Side-chain substitutions in a minibinder against inosine 5'-monophosphate dehydrogenase

The target was inosine 5'-monophosphate dehydrogenase from Myxococcota.

Target sequence: MSIPVFPLVSEVMTNKVFAVGPDTSLETAARLLAQKRVSGAPVVDDGGEVIGVVSASDIVDPDRERGGELGNAHYYSLESGYADEFGDPSVRREGTVREVMTPTVLSIGPSDSIVEAGRMMVSKGVHRLLVVDEQLMLAGIISVTDIVRGFVQAPGLEPS

Starting binder sequence: EREEIADLVRLLRSIGVKDQIDAYTAILHFILYRNGNITLREVAEWLYGDFPRSFRDVGDIIRRIEEMLERRAQ

Modelled complex:
């Protein structure tokens, strides 16, 4: 066999994913995002099911478009505009994550191939997807970076 | 292939693409093309849409990628 066997999503994904609850206050959510050095997080309910995503920009400017289009939610396009401008947890917006989150779940299964994940990213115009298992639980996240690393160890992609 | 990806990265840097996410996204499109999942024109159209000032037109991108691949095949 001369063609590559493509890894599964589960083999390249990040499986330790920080998540927030929908009833988490916006002040707490902003502080946790800054502490974890992430610009967004999946929103997981008490049953463990993924119900949406939230980004720092959702918290800072809740009157903007909530990334309501499926492929344009800020969480799924993260790595641009990360963190430094909102690392201050003093956001004064009252309310909860549920009130500002994007309730759109873009997901791929852990047993899907990274080709399937890549096609979805290209089709939806996003750079990451949630990985949701057959029990509707968050299993991880997969990014365009994870996919590329799964194909090759390309040195030219490292910061230089 | 890994060597082809390195060649693509050099091409992207030569036209001023330095953002890491843009580079990885371009690489993903190229990989999908090489696996038969999308066409070279689709790769070129994406590149042109994101970097219109770096290329004359979509055809220019196609030619550059084809030349890159021909050099590797030699």
């Amino acid at each position: 066999m001369s063609i590559p066997v493509f890894p599964l999503v589960s083999e390249v994904m990040t499986n330790k994913v920080f998540a927030v609850g929908p009833d988490t206050s916006l002040e707490t959510a902003a502080r946790l995002l800054a502490q974890k050095r992430v610009s967004g997080a999946p929103v997981v309910d008490d049953g463990g099911e993924v119900i949406g995503v939230v980004s720092a920009s959702d918290i800072v400017d809740p009157d903007r478009e909530r990334g309501g289009e499926l492929g344009n939610a800020h969480y799924y396009s993260l790595e641009s505009g990360y963190a430094d401008e909102f690392g201050d947890p003093s956001v004064r917006r009252e309310g909860t994550v549920r009130e500002v989150m994007t309730p759109t779940v873009l997901s791929i299964g852990p047993s899907d191939s990274i080709v399937e994940a890549g096609r979805m990213m290209v089709s939806k115009g996003v750079h990451r997807l949630l990985v949701v298992d057959e029990q509707l639980m968050l299993a991880g996240i997969i990014s365009v970076t994870d996919i590329v690393r799964g194909f090759v160890q390309a040195p030219g992609l490292e910061p230089s | 292939e890994r060597e082809e990806i390195a060649d693509l990265v050099r091409l992207l840097r030569s036209i001023g693409v330095k953002d890491q996410i843009d580079a990885y996204t371009a690489i993903l499109h190229f990989i999908l093309y090489r696996n038969g999942n999308i066409t070279l024109r689709e790769v070129a159209e994406w590149l042109y849409g994101d970097f219109p000032r770096s290329f004359r037109d979509v055809g220019d991108i196609i030619r550059r990628i084809e030349e890159m691949l021909e050099r590797r095949a030699q």

Every structure described here, and every gain, loss or lack of change in binding, was computed rather than measured.

The first step, I5→L, changed a residue in binder helix 1 that only grazed target V152. The variant was expected to bind about as well as the start, which remained the current lead. Leucine sat more closely against V152, but this small hydrophobic contact apparently added little.

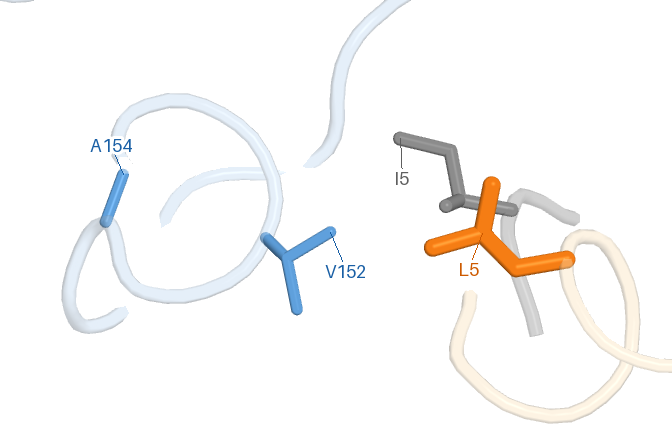
I5→L near target V152 and A154, with the old side chain gray, the new one orange and target residues blue. Throughout, dashed lines are the polar contacts of just the one model drawn; a bond that most other predictions lack is treated as absent in the text.

Step 2 combined N35→I/N37→Q/G49→R. In the binder, N35 of helix 2 touched target F6, loop residue N37 touched target R119, and G49 of helix 3 had no stable contact. The result was expected to be a far stronger binder and became the current lead. I35 lay against target F6, V115 and F151, while Q37 reached target V115 and hydrogen-bonded to R119. Binder R49 stayed unengaged. Isoleucine probably suited the nonpolar patch better than an amide, and glutamine offered extra reach, although neither was tested alone.

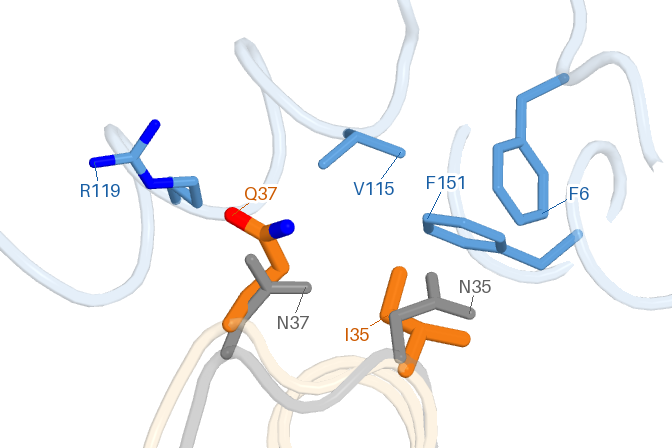
N35→I/N37→Q beside target F6, V115, R119 and F151.

Step 3, I21→H/Y24→H/L28→Y, altered helix 2. I21 had touched target E79 and H127; Y24, target V144, T145 and V148; and L28, target G118, V122 and V144. Much weaker binding was predicted, and the variant could not be placed reliably on the target. Tyrosine may have been too bulky for the space that L28 occupied.

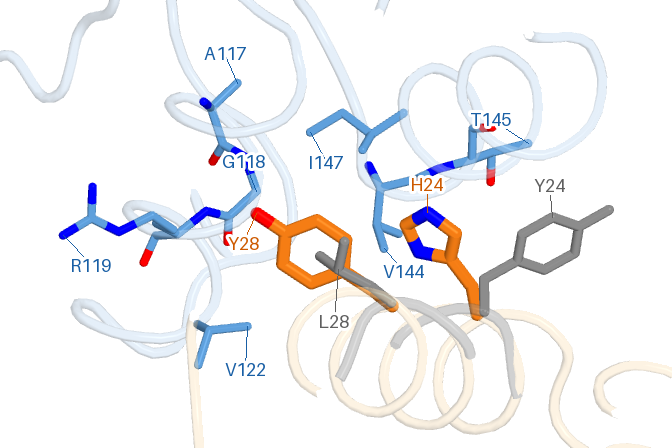
L28→Y/Y24→H overlaid on the earlier pose, near target G118, V122, V144 and T145.

In step 4, R2→H/Y24→N/L28→G replaced two of the same residues along with R2 of helix 1, which had a salt bridge to target E158 and a hydrogen bond to the backbone of target V152. This design was expected to be a far weaker binder. No convincing complex emerged, perhaps because glycine removed a hydrophobic side chain and loosened the helix.

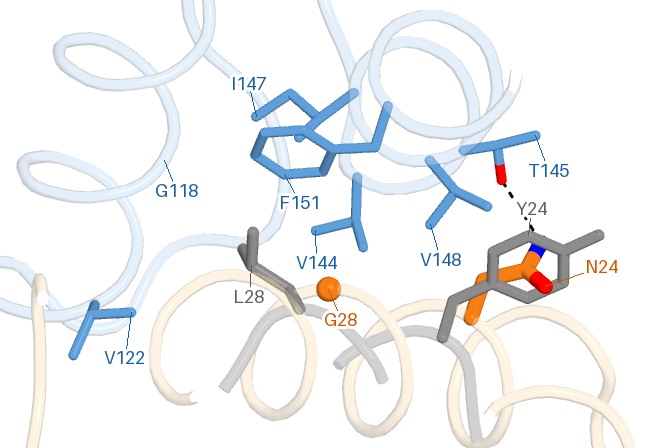
L28→G/Y24→N near target G118, V122, V144 and T145.

Step 5 introduced T25→K/L28→M/I31→W. On either side of binder L28, T25 had hydrogen-bonded to target H127 and I31 had rested on target F151. The prediction was for a weaker binder. K25 touched target H127 and V144, M28 met target M121, V144 and I147, and W31 spread across target F6, I114, V115, I147 and F151. The binder shifted, however, losing contacts elsewhere, including the hydrogen bond from R2 to target V152. Accommodating the new side chains may have cost more than their contacts returned.

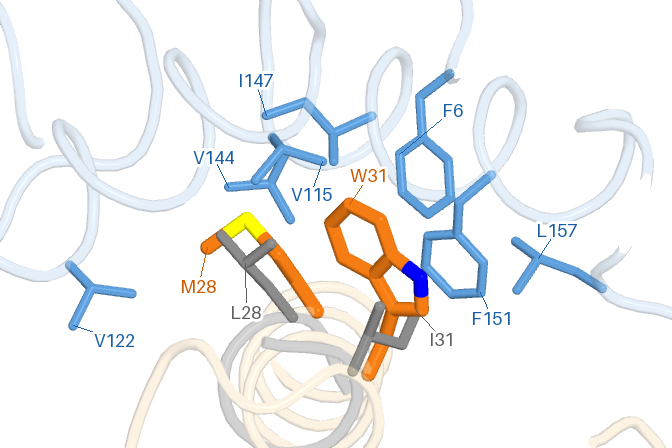
L28→M/I31→W among target F6, V115, V144, I147 and F151.

Step 6 was R2→S/L32→N/Q37→Y. L32 of helix 2 had nestled against target G118, R119 and V122, while R2 and Q37 made polar links to target E158 and R119, respectively. Predicted binding fell sharply, with no dependable placement. Losing those links and putting an amide in a packed position could both have contributed.

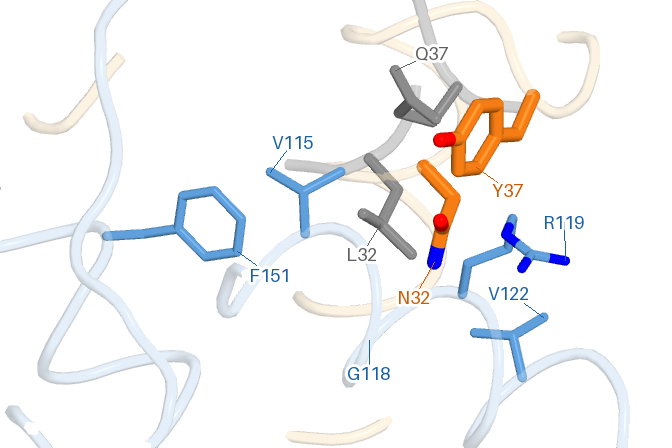
L32→N/Q37→Y near target V115, G118, R119 and V122.

Step 7, I31→Y/L32→Q/I35→W, changed L32 together with the isoleucines that covered target F151. A much weaker binder was expected. Its position was uncertain, but plausible causes were polarity at binder position 32 and crowding by the aromatic rings.

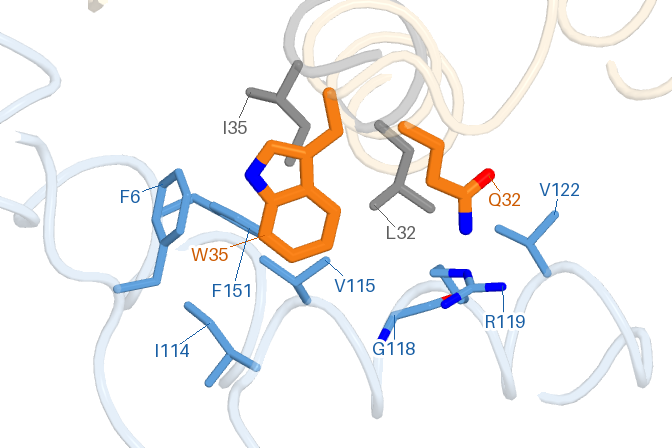
L32→Q/I35→W overlaid on the earlier pose, near target F6, V115, R119 and F151.

In step 8, T25→W/L28→I/Q37→E replaced residues touching target H127, V122 and R119, respectively. The variant was expected to bind far more weakly and had no well-defined pose. Even an isomer of leucine might fit poorly, since isoleucine branches closer to the backbone, though the other substitutions could equally have been responsible.

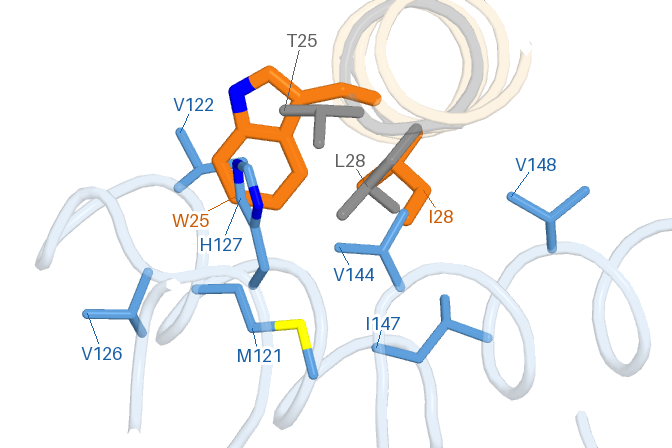
L28→I/T25→W near target M121, V122, H127 and V144.

Step 9 made Y24→E/W46→L/E66→R. Y24 had lain across target V144, T145 and V148, whereas W46 in helix 3 and E66 in helix 4 had no lasting contacts. Expected binding was essentially unchanged, and the current lead was kept. E24 lost target V148 but hydrogen-bonded to T145, and L46 brushed target V122. Binder I21 also traded target E79 for V144. The new hydrogen bond may have compensated for the missing ring.

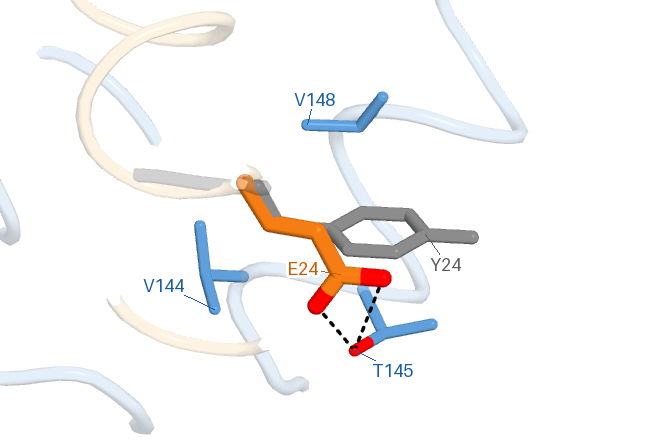
Y24→E beside target V144, T145 and V148.

Step 10, I21→L/Y24→Q/T25→Y, changed Y24 and the two residues touching target H127. This variant was predicted to be comparable to the current lead and was not retained. L21 kept the contacts of isoleucine, and Q24 only skimmed the surface. Y25 leaned on target V126, H127 and V144 and hydrogen-bonded to the target backbone at M121 and V126, possibly offsetting the looser fit next door.

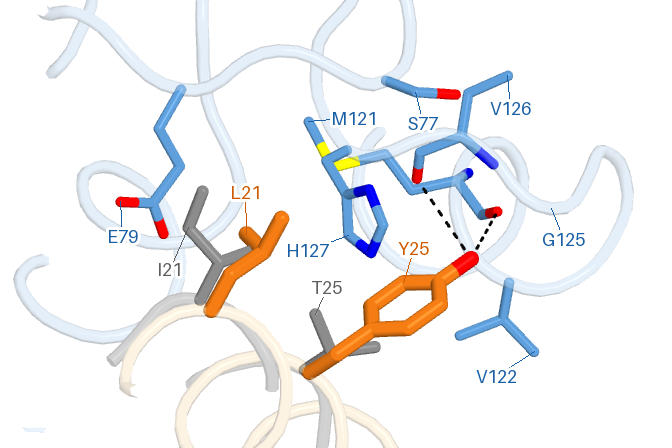
T25→Y/I21→L near target E79, M121, V126 and H127.

Step 11 combined I5→V/H29→F/L32→W. I5 had grazed target V152, and both H29 and L32 of helix 2 had touched target V122. The design was expected to be a far weaker binder, and no reliable complex was obtained. Tryptophan may have been too large for binder position 32, which would mean that hydrophobicity alone was not enough there.

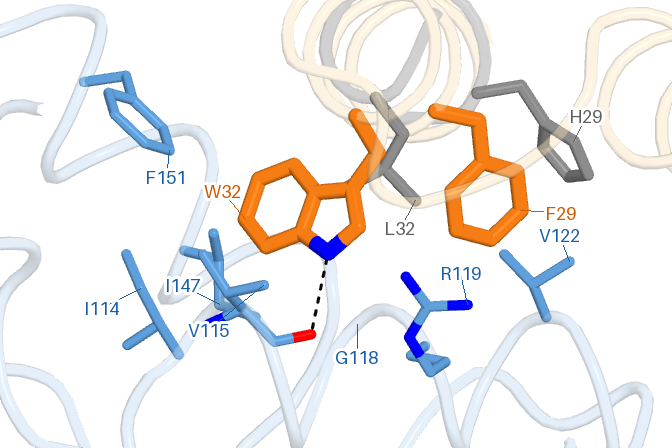
L32→W/H29→F near target G118, R119 and V122.

In step 12, I21→E/Y24→D/D60→E replaced I21 beside target E79 and H127, Y24 beside target T145, and the unengaged D60 of helix 4. Predicted binding hardly moved, so the current lead stood. E21 formed a hydrogen bond to target H127 and a salt bridge to target R128, and D24 hydrogen-bonded to target T145. This region seemed to accept polar bonds in place of hydrophobic packing.

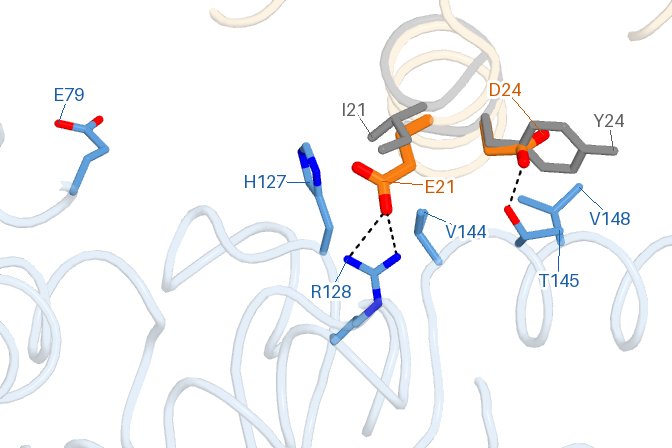
Y24→D/I21→E beside target H127, R128, V144 and T145.

Step 13 was E1→R/I27→N/L32→Q. The terminal E1 had no regular partner, I27 of helix 2 touched target V148, and L32 sat against target G118, R119 and V122. The expectation was a much weaker binder, with no settled pose. Placing amides on the nonpolar face of the helix was the likely cause.

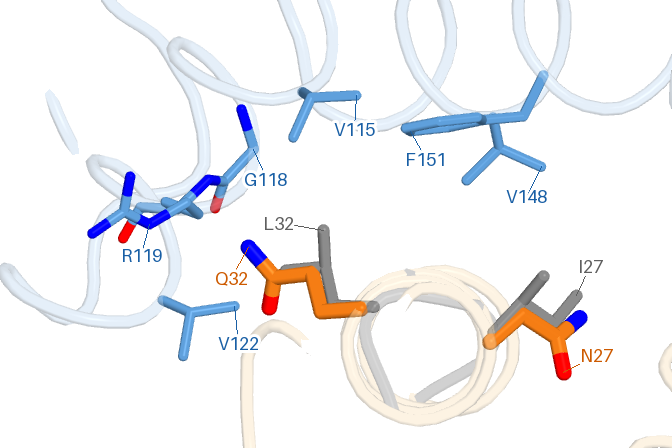
L32→Q/I27→N overlaid on the earlier pose, near target G118, R119, V122 and V148.

Step 14 changed only the unengaged terminal residue, E1→M. The variant was expected to be a far stronger binder and became the current lead. M1 merely brushed target E158, too slight a contact to explain the gain. Removing a negative charge near that glutamate may have relieved repulsion.

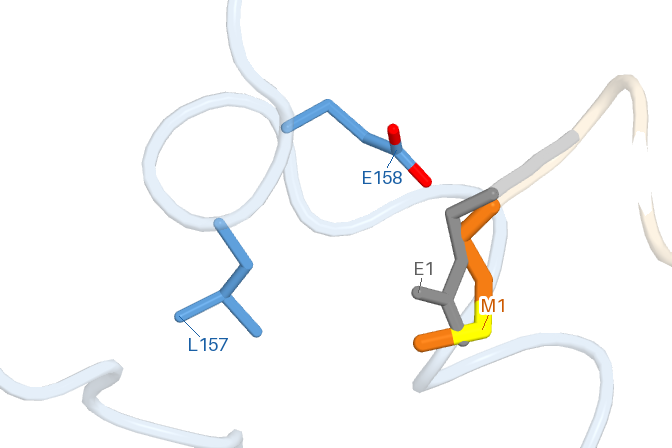
E1→M near target L157 and E158.

Step 15 added Q20→R/Y24→D/D50→K. Q20 in helix 2 and D50 in helix 3 had no stable contacts, and Y24 still covered target V144, T145 and V148. A stronger binder was expected, and all three substitutions were carried forward. D24 touched target V144 and hydrogen-bonded to T145, which binder R20 just reached. Relative to the preceding lead, R2 gained a hydrogen bond to the backbone of target A154 and recovered its salt bridge to target E158, while L32 regained target G118. Because Y24→D had also appeared in the neutral step 12, the benefit may have depended on the accompanying changes.

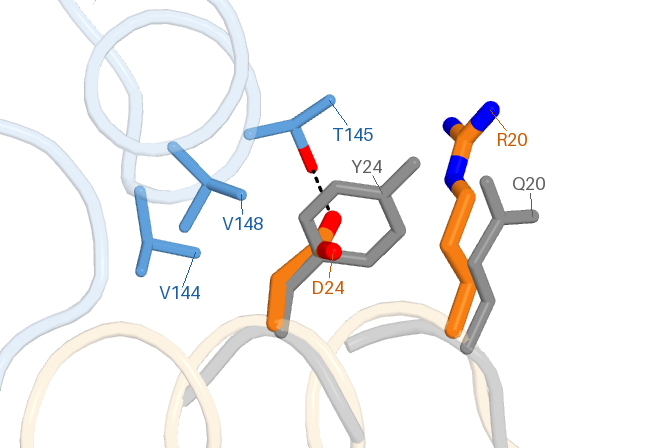
Y24→D/Q20→R beside target V144, T145 and V148.

Step 16 introduced T25→Y/I27→F/L32→D. T25 now only grazed target H127 and V144, I27 touched target V148, and L32 met target G118, R119 and V122. Binding was predicted to be far weaker, and the placement was unreliable. Since tyrosine at binder position 25 had been tolerated earlier, burial of the aspartate or the bulk of phenylalanine was the likelier cause.

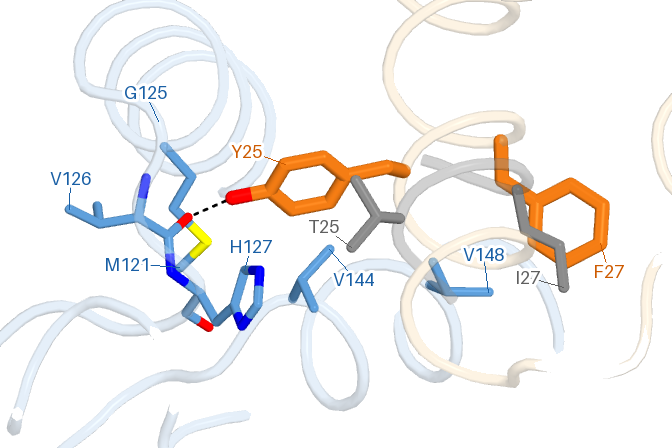
T25→Y/I27→F near target M121, H127, V144 and V148.

Step 17, A44→G, altered a helix 3 residue with no consistent target contact. The variant was expected to be neither a stronger nor a weaker binder and was set aside. G44 was likewise unengaged, and although binder L32 lost contact with target G118, this apparently mattered little.

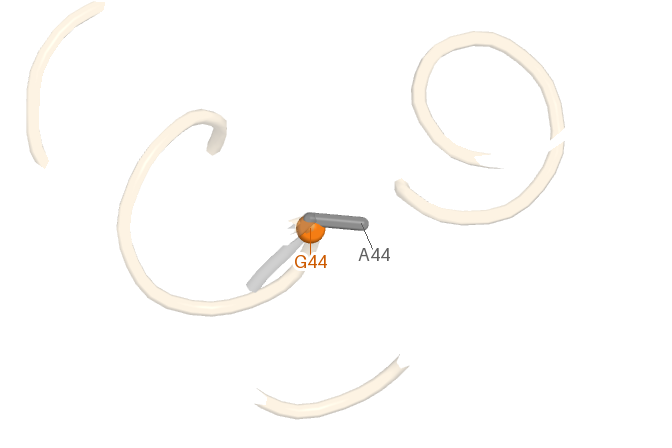
A44→G, with no target residue close enough to be drawn.

In step 18, I27→V shortened a side chain resting on target V148. Predicted binding was about the same, leaving the current lead in place. Valine still reached V148, suggesting that a smaller nonpolar residue sufficed.

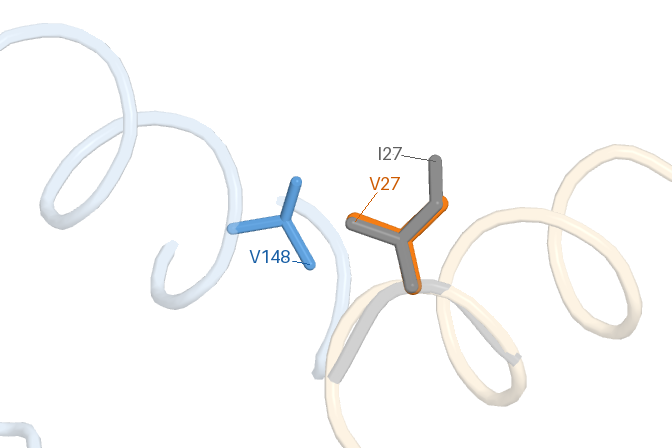
I27→V beside target V148.

Step 19 combined R2→P/L28→P/Q37→M. R2 had bonded to target V152, A154 and E158; L28 had touched target G118, V122, V144 and F151; and Q37 had engaged target V115 and R119. The result was expected to be a far weaker binder, without a credible pose. Proline lacks a backbone amide hydrogen and probably disrupted helix 2, adding to the loss of the original side chains.

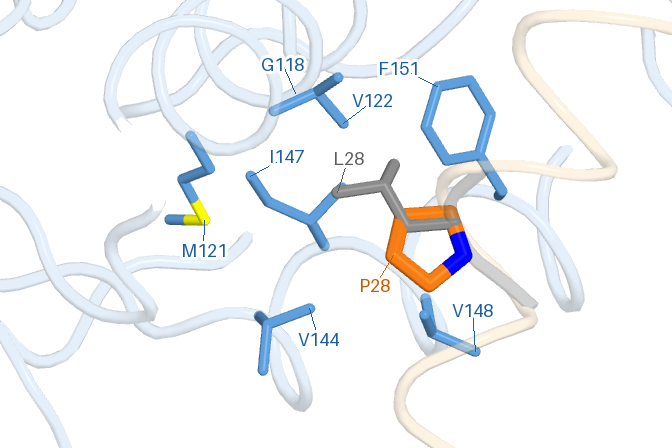
L28→P overlaid on the earlier pose, near target G118, V122, V144 and F151.

The best design was therefore that of step 15, carrying E1→M/Q20→R/Y24→D/N35→I/N37→Q/G49→R/D50→K. It was expected to be a far stronger binder than the start, and its interface was modelled with confidence.

Final binder sequence: MREEIADLVRLLRSIGVKDRIDADTAILHFILYRIGQITLREVAEWLYRKFPRSFRDVGDIIRRIEEMLERRAQ

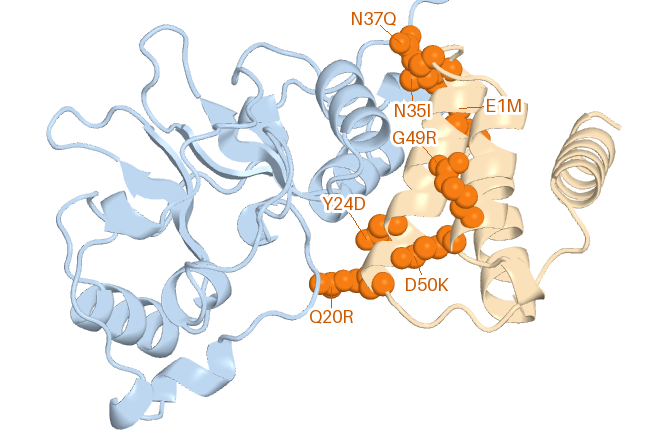
The final complex, with the target pale blue, the binder pale orange and side chains that differ from the start as orange spheres.

Overall, the predictions favored a binder helix with medium-sized aliphatic side chains: L28 and L32 against the target surface around G118 and V122, I31 and I35 against target F151 and nearby F6 and V115, and isoleucine or valine at position 27 against target V148. Around this core they favored polar partners, with R2 for target E158, D24 for target T145 and Q37 for target R119. Methionine was preferred to glutamate at binder position 1, where it ultimately rested on target L157, while binder positions 21, 24 and 25 accepted varied chemistry. Every variant that replaced L28 or L32 was expected to be a weaker binder, although each also carried other substitutions. The predictions thus favored keeping both leucines and avoiding polar, bulky aromatic or helix-breaking residues in the core of the interface.